# Reading a nanobody interface against a DUF2508 family protein

The target is a DUF2508 family protein from *Anaerotruncus colihominis*.

Target sequence: MFKSRQKGKEHMNISTLECIHKLLKDKTEEINKKEREAQKLLYELQESDTADESLIKKQETIANAYEKYYIKLVRALNDFVDQDW

Starting nanobody, numbered sequentially along the chain: QVQLQESGGGLVAAGGSLRLSCAASGNIFGILAIGWYRQAPGKERELVASILLGGRINYADSVKGRFTISRDNAKNTVYLAMASLKPEDTAVYYCAAADIYADSPPLTNEESYKYWGQGTQVTVSS

The predicted pose of the binder on its target:
């Protein structure tokens, strides 16, 4: 995936870059799952006759926070892959 | 480059149902959102429904409770299931996609959608 440097020095840099790439991918997937779970719960609360408005608002804030940071992680991952290292 | 192909339009009686499909191909891994827009004669194009990569869904007020947007990731296809159709729903329906660098959610601004299909006609008769 990352092949822009001299063999010896680039081999060390490539291993480090692959480690960072994996960490970004893993965190991005983790936050994606958390957002999907948060959005699902929000939908279920909005369909419920018994959930109060304060609970729905709190869950909306949680879902929005995960969405915001998921998008930031997706962009960071794309930027990392596209960077000329 | 993303290519979008709509299908499923047609003529249907009022009260009827129709399901639109939007098949995406090309560089699909850079898509943040897919939305359905519609344009009736003499009117501005309007967002009908959208679905974001993380699962957030938005509907126009005029279609809430009647239309359902969904995604099949295995087929890279987004659907718009339309029920209880009214003559006012008559329009050309467009599938549109926003890339990962588009504006912040909920992505209701048409300018955030860079890729557009050719449109499919939906006509609802009285």

Every structure and every outcome below was computed by a model, and none was measured in an experiment.

## CDR2 and the CDR3 tyrosine

Trial 1 made the edit G54S/Y101N on the starting nanobody, which was the first working design. G54, in CDR2, made only light contact with the target's N32, E35, R36, Q39 and Y70. Y101, in CDR3, lay against the target's R75 and hydrogen-bonded to N78 and D79. The pair is predicted to be deleterious, so the working design stayed as it was. Neither new side chain was placed reliably, so its contacts cannot be read. A likely factor is that asparagine, though polar, is smaller than tyrosine and has no aromatic ring to cover R75.

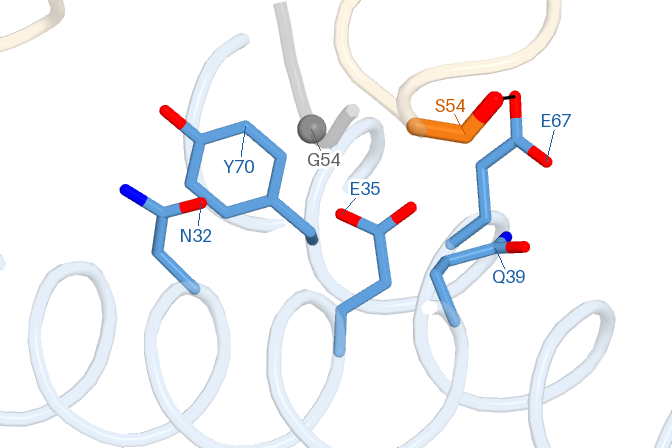
G54S in CDR2, with the target's N32, E35, Q39, E67 and Y70; the old side chain is gray, the new one orange and the target's residues blue. These views use one predicted model apiece and draw its polar contacts as dashes; only those that persist from model to model count as bonds in the text.

Trial 2 made the edit G54Y/Y101L, again at the lightly touching CDR2 glycine and the CDR3 tyrosine that held R75, N78 and D79. This combination is also predicted to be deleterious, and it was not kept. The model gave no dependable position for Y54 or L101. Leucine can offer a nonpolar surface, but its side chain cannot hydrogen-bond to N78 or D79, which may account for part of the loss. How much Y54 contributed cannot be separated out.

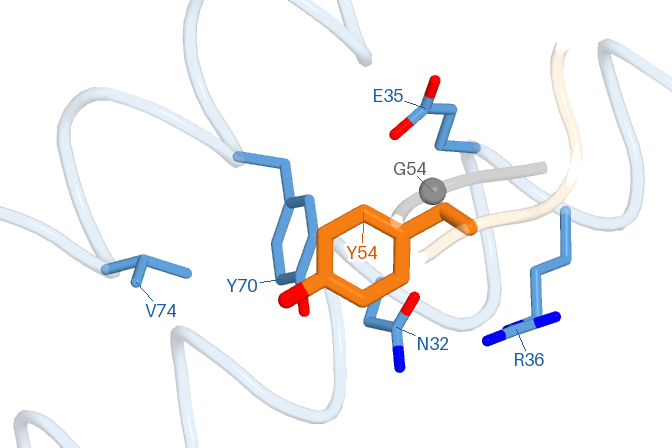
G54Y, laid onto the earlier design's pose, with the target's N32, E35, R36, Y70 and V74.

Trial 3 made the edit L52W/R56T, with both changes in CDR2. L52 made slight contact with the target's E67. R56 lay along the same glutamate and formed a salt bridge with it. The edit is predicted to be deleterious, and the working design was unchanged. The placement of W52 and T56 was too uncertain to interpret. The plainest inference concerns charge: threonine is neutral and cannot replace arginine's salt bridge to E67. The larger W52 may also have mattered, but the trial does not isolate it.

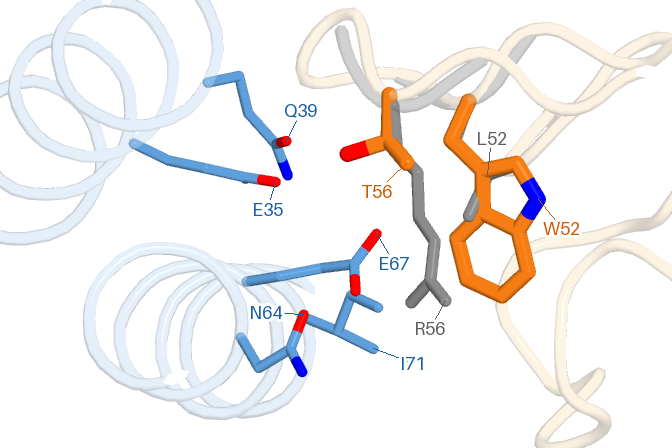
L52W and R56T, laid onto the earlier design's pose, with the target's E35, Q39, N64, E67 and I71.

## CDR1 and CDR3 around N78

Trial 4 made the edit G30R/I100L. G30, in CDR1, had no lasting contact with the target. I100, in CDR3, rested on the target's V74, while its backbone hydrogen-bonded to R75. The pair is predicted to be beneficial, so R30 and L100 were both carried forward. L100 kept the V74 contact and the backbone bond and also reached the side of R75 and N78, while R30 came lightly against N78. Leucine is as nonpolar as isoleucine but differently branched, and that shape may suit this patch better. The two edits were never tested apart.

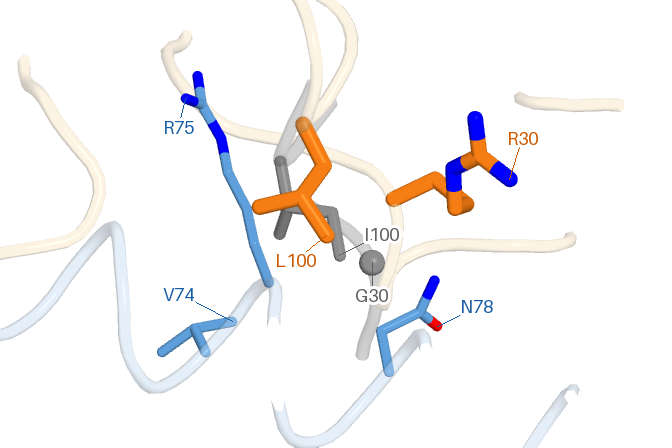
G30R and I100L, with the target's V74, R75 and N78.

Trial 5 made the edit G54S/Y101R on the updated working design. G54 now had light contact with the target's E35 and Y70 only, and Y101 still held R75, N78 and D79. The outcome is predicted to be strongly deleterious, and neither change was retained. No trustworthy arrangement emerged for S54 or R101. An arginine at 101 gives up the aromatic ring and brings a positive charge towards the target's own R75, a plausible source of trouble even with D79 nearby.

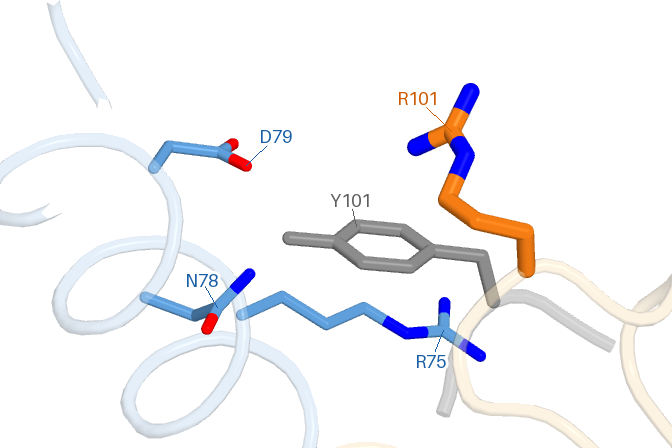
Y101R, laid onto the earlier design's pose, with the target's R75, N78 and D79.

Trial 6 made the edit F29R/P105D. F29, in CDR1, had no lasting contact with the target, whereas P105, in CDR3, sat against the target's E67 and I71. This edit is predicted to be beneficial, and R29 and D105 joined the working design. R29 hydrogen-bonded to N78 and formed a salt bridge with D82. D105 made no lasting contact, so the proline's contacts were given up, while L52 settled against E67. The new pairing of opposite charges at D82 is the likeliest gain, although the share due to each edit is unknown.

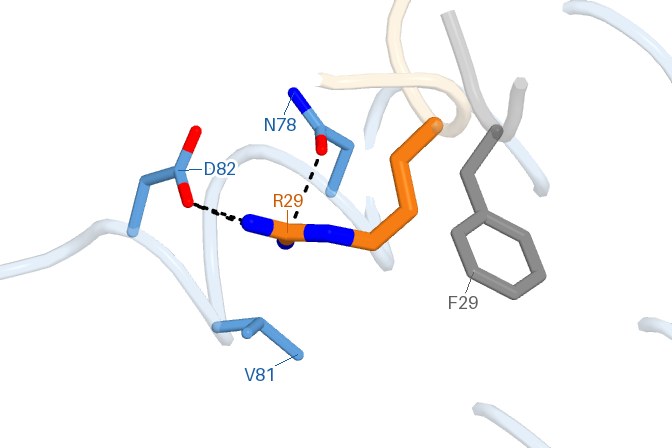
F29R, with the target's N78, V81 and D82.

## CDR1 and the CDR2 turn

Trial 7 made the edit G54T/T108G. G54 lightly touched the target's E35 and Y70, and T108, in CDR3, had no lasting contact. The pair is predicted to be neutral, and the working design was left alone. T54 lay more fully against E35 and Y70, and its backbone hydrogen-bonded to R36, while G108 remained without contact. The contacts do not explain why these additions brought no predicted gain.

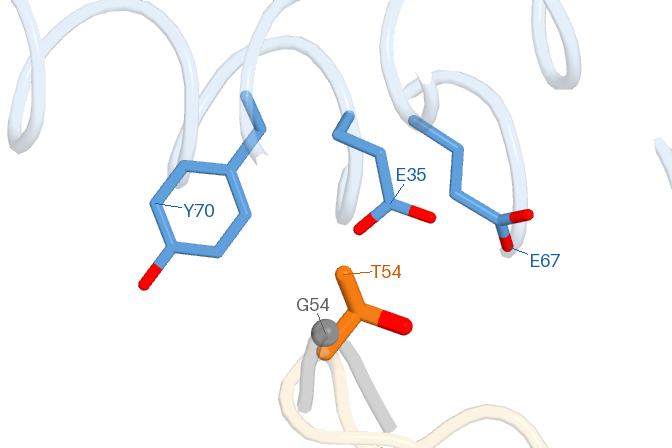
G54T, with the target's E35, E67 and Y70.

Trial 8 made the edit G54T/N109T, pairing the same CDR2 change with one at N109, a CDR3 residue that had no lasting contact. It too is predicted to be neutral, and nothing was carried forward. T54 again rested on the target's E35 and Y70, this time without the backbone bond to R36, and T109 stayed clear of the target. A small polar side chain at 54 appeared to be tolerated in this version of the binder, without evident advantage.

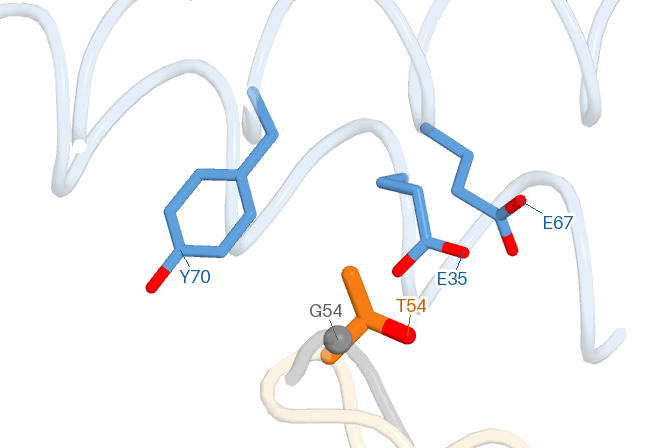
G54T, as modelled together with N109T, with the target's E35, E67 and Y70.

Trial 9 made the edit R30W/L32W, both in CDR1. R30 lightly touched the target's N78, and L32 sat on I71. The edit is predicted to be deleterious, so R30 and L32 stayed. W30 did gain contacts, lying against N78 and D79 and hydrogen-bonding to D82, and W32 kept I71. Elsewhere, however, L52 lost E67, and L100 lost both N78 and its backbone bond to R75. The binder's framework residue R71 also came near the target's R36, which carries the same charge. Two bulky side chains may have shifted the neighbouring loops, costing more than they added.

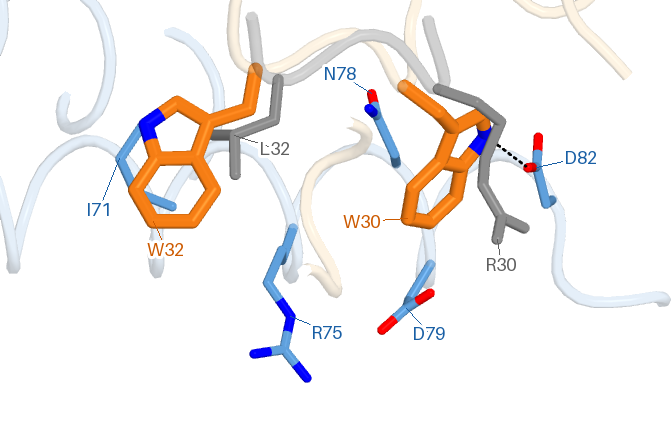
R30W and L32W, with the target's I71, R75, N78, D79 and D82.

Trial 10 made the edit G54R/Y101R. G54 had its light contact with the target's E35 and Y70. Y101 lay against R75 and hydrogen-bonded to that residue's backbone, as well as to N78 and D79. The result is predicted to be strongly deleterious, and the working design did not change. The model was unsure where either arginine would sit. Opposite charge might have favored R54 near E35, yet no benefit appeared. As in trial 5, the loss of tyrosine's ring and hydroxyl is a reasonable suspect.

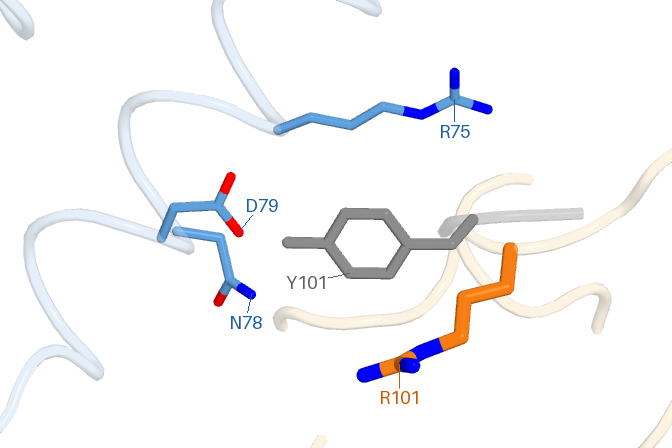
Y101R, as modelled together with G54R and laid onto the earlier design's pose, with the target's R75, N78 and D79.

Trial 11 made the edit L53F/G54F in CDR2. L53 rested on the target's Y70 and V74, beside the lightly touching G54. Together the changes are predicted to be deleterious, and both were dropped. F53 kept Y70 and V74, and F54 spread over E35, E67, Y70 and I71, but L52 lost its contact with E67. Two large aromatic side chains side by side may have crowded L52 away. More contact at the edited positions did not mean a better predicted outcome.

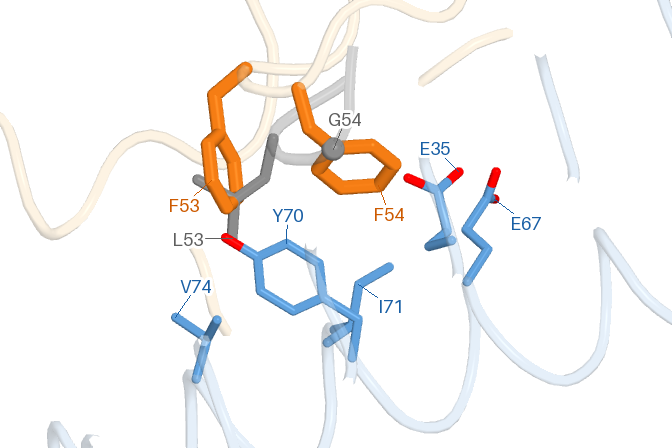
L53F and G54F, with the target's E35, E67, Y70, I71 and V74.

## CDR3 and its neighbours

Trial 12 made the edit R29W/Y101H. R29, in CDR1, held the target's N78 by a hydrogen bond and D82 by a salt bridge; Y101 held R75, N78 and D79. The combination is predicted to be strongly deleterious, and the working design kept both original residues. Neither replacement could be located with confidence. Tryptophan has no positive charge for D82, and histidine, though aromatic, is smaller than tyrosine and lacks its hydroxyl. Either change could have contributed.

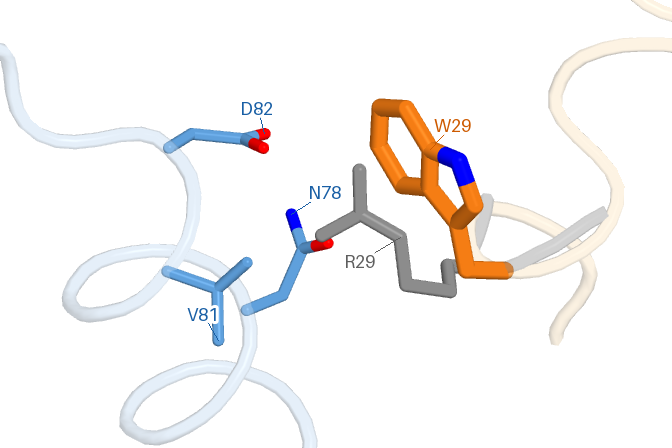
R29W, laid onto the earlier design's pose, with the target's N78, V81 and D82.

Trial 13 made the edit L100Q/A102Q, two changes flanking Y101 in CDR3. L100 lay against the target's V74, R75 and N78, and its backbone hydrogen-bonded to R75. A102 also reached R75 through its backbone. The edit is predicted to be strongly deleterious, so L100 and A102 remained. The modelled positions of the two glutamines were too doubtful to give contacts. Glutamine at 100 puts a polar side chain where a nonpolar one had met V74, a probable mismatch; the effect of Q102 is not separable here.

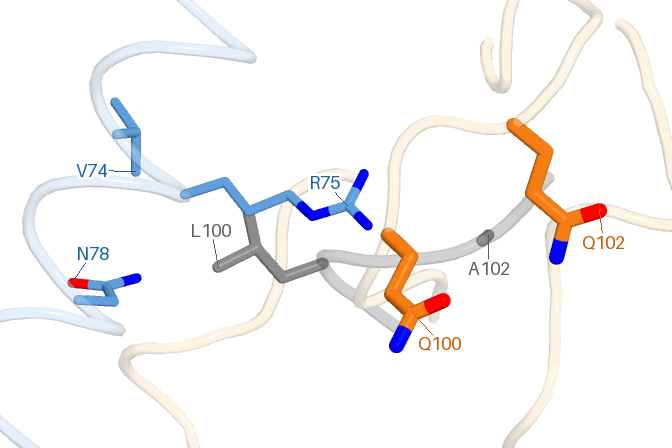
L100Q and A102Q, with the target's V74, R75 and N78.

Trial 14 made the edit R56Y/Y101I. R56, in CDR2, held the target's E67 through close contact and a salt bridge, and Y101 made its usual contacts with R75, N78 and D79. The pair is predicted to be strongly deleterious, and it was set aside. Y56 and I101 had no settled placement. Both exchanges remove something specific: the positive charge facing E67, and the hydroxyl and ring facing the R75 to D79 stretch. The trial cannot say which loss weighed more.

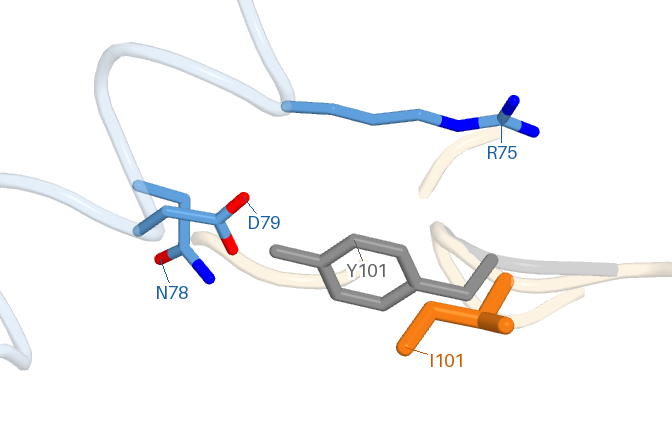
Y101I, laid onto the earlier design's pose, with the target's R75, N78 and D79.

Trial 15 made the edit L32F/L53T. L32, in CDR1, sat on the target's I71, and L53, in CDR2, rested on Y70 and V74. The edit is predicted to be strongly deleterious, and both leucines were kept. F32 and T53 were modelled too uncertainly for their contacts to be described. Threonine is more polar than leucine and so probably less suited to V74 and the ring of Y70. F32 may have added to the problem, but its effect was not isolated.

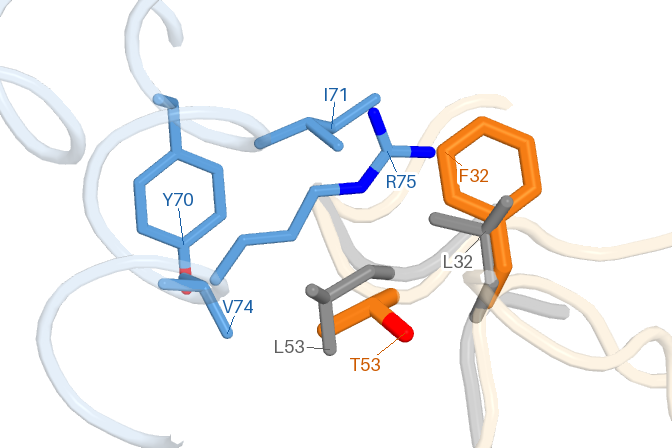
L32F and L53T, laid onto the earlier design's pose, with the target's Y70, I71, V74 and R75.

Trial 16 made the edit L52K/A102Q. L52, in CDR2, lay against the target's E67 and I71, and A102, in CDR3, hydrogen-bonded to R75 through its backbone. The outcome is predicted to be strongly deleterious, and the working design was unaltered. Neither K52 nor Q102 had a reliable pose. Lysine's charge is opposite to that of E67, but it is a poor match for nonpolar I71, which may have outweighed any attraction. A102Q was also part of trial 13, so it remains a suspect in both.

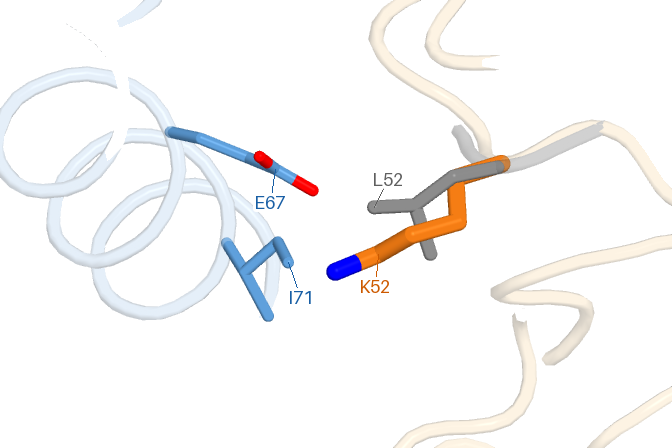
L52K, laid onto the earlier design's pose, with the target's E67 and I71.

## Position 53 and the CDR2 turn

Trial 17 made the edit L53V/N109T. L53 rested on the target's Y70 and V74, while N109 had no lasting contact. The pair is predicted to be beneficial, and V53 and T109 were carried forward. V53 kept Y70 but let go of V74, and T109 still touched nothing. Nearby, the backbone of G54 hydrogen-bonded to N32, and R56 extended its contact to Q39. A smaller nonpolar side chain at 53 may let the turn sit closer. Because N109T had been part of a neutral pair in trial 8, L53V is the likelier source of the gain, though this is not proven.

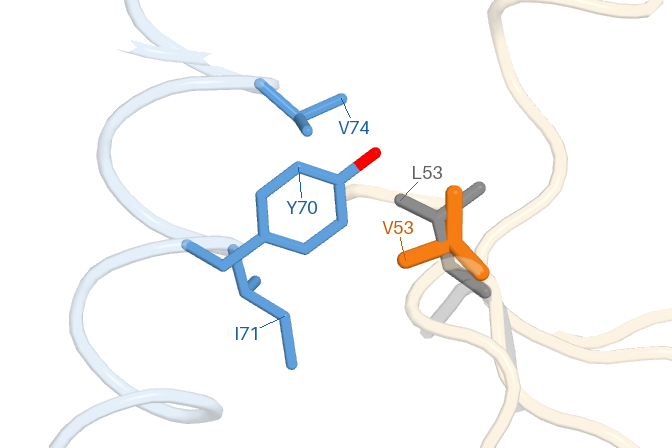
L53V, with the target's Y70, I71 and V74.

Trial 18 made the edit I28T/G54T. I28, in CDR1, had no lasting contact, and G54 now held the target's N32 through its backbone. This edit is predicted to be deleterious, and the working design kept I28 and G54. T54 lay against E35 and Y70 as before, but the bond to N32 was gone and R56 lost its packing contact with E67. T28 touched nothing. The added side chain at 54 may be incompatible with the closer arrangement of the turn.

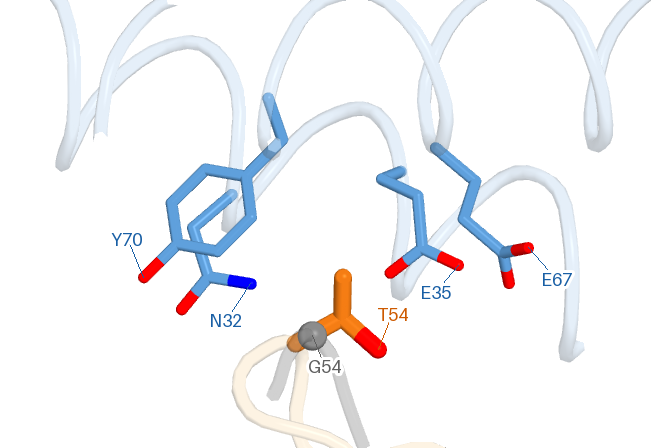
G54T, as modelled together with I28T, with the target's N32, E35, E67 and Y70.

Trial 19 made the edit G54T/T108G, the same pair as in trial 7 but now beside V53. G54 again began with its backbone bond to the target's N32, and T108 had no contact. Here the pair is predicted to be deleterious, and it was not adopted. T54 gained E35 and Y70, the N32 bond disappeared, and R56 again lost its packing against E67; G108 made no contact. The same edit had been neutral beside L53, so its predicted effect seems to depend on the surrounding loop.

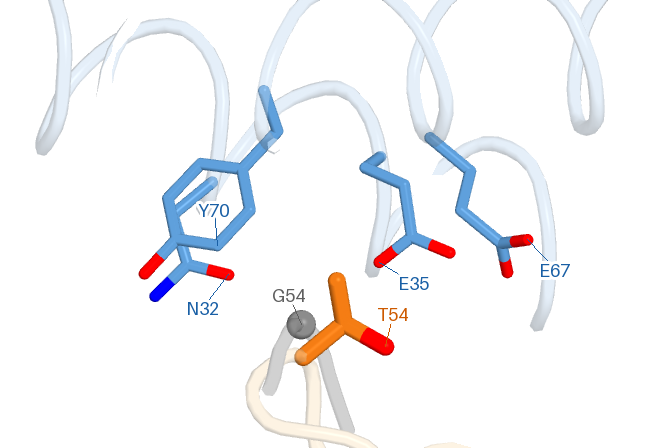
G54T, as modelled together with T108G, with the target's N32, E35, E67 and Y70.

## The complete interface

The best design overall was the one reached in trial 17, which carries G30R/I100L, F29R/P105D and L53V/N109T. Taken together, these changes are predicted to be strongly beneficial relative to the start, with moderate confidence in the modelled interface.

Final nanobody sequence: QVQLQESGGGLVAAGGSLRLSCAASGNIRRILAIGWYRQAPGKERELVASILVGGRINYADSVKGRFTISRDNAKNTVYLAMASLKPEDTAVYYCAAADLYADSDPLTTEESYKYWGQGTQVTVSS

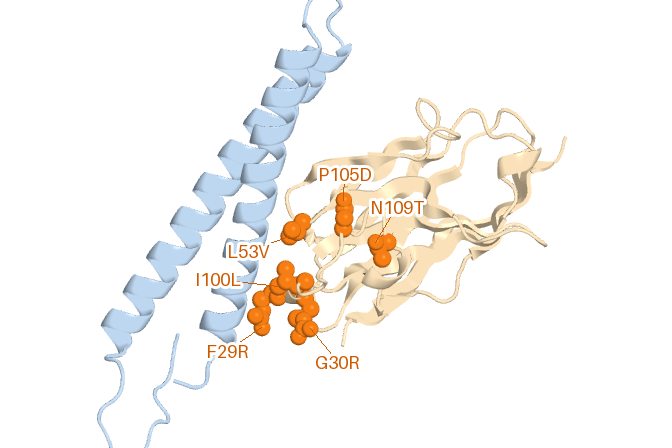
The whole final complex, with the target pale blue, the binder pale orange and the side chains that differ from the start shown as orange spheres.

## What this target wants from a binder

The predictions favor a binder that matches charge at two points and keeps compact nonpolar side chains between them. In CDR1, a positive side chain at 29 suits the target's D82 and N78. In CDR2, arginine at 56 suits E67. Both trials that removed R56 were predicted to be deleterious, as was the one that removed R29, although each also carried another edit.

Nonpolar residues serve the middle. Leucine at 32 meets I71, and the larger aromatics tried there came with losses. Leucine at 52 sits near E67 and I71, where neither tryptophan nor lysine was favored. Position 53 appears to want a modest nonpolar side chain facing Y70: valine came with a gain, phenylalanine and threonine with losses. At 100, leucine suits V74, R75 and N78, and glutamine was not favored.

Y101 is the most consistent signal. Asparagine, leucine, arginine, histidine and isoleucine all appeared in deleterious pairs, and none combines an aromatic ring with a hydroxyl. Its partners always changed too, so the evidence is strong but indirect. Beside it, A102 reaches R75 through its backbone, and both pairs containing glutamine there fared badly.

At 54, glycine is the safer choice once valine occupies 53, since its backbone can then reach N32. Threonine was tolerated only beside leucine. The broader caution is to avoid judging an edit by the contacts it adds: W30, F54 and T54 all gained contacts without a predicted benefit, and in several of those cases neighbouring residues lost theirs.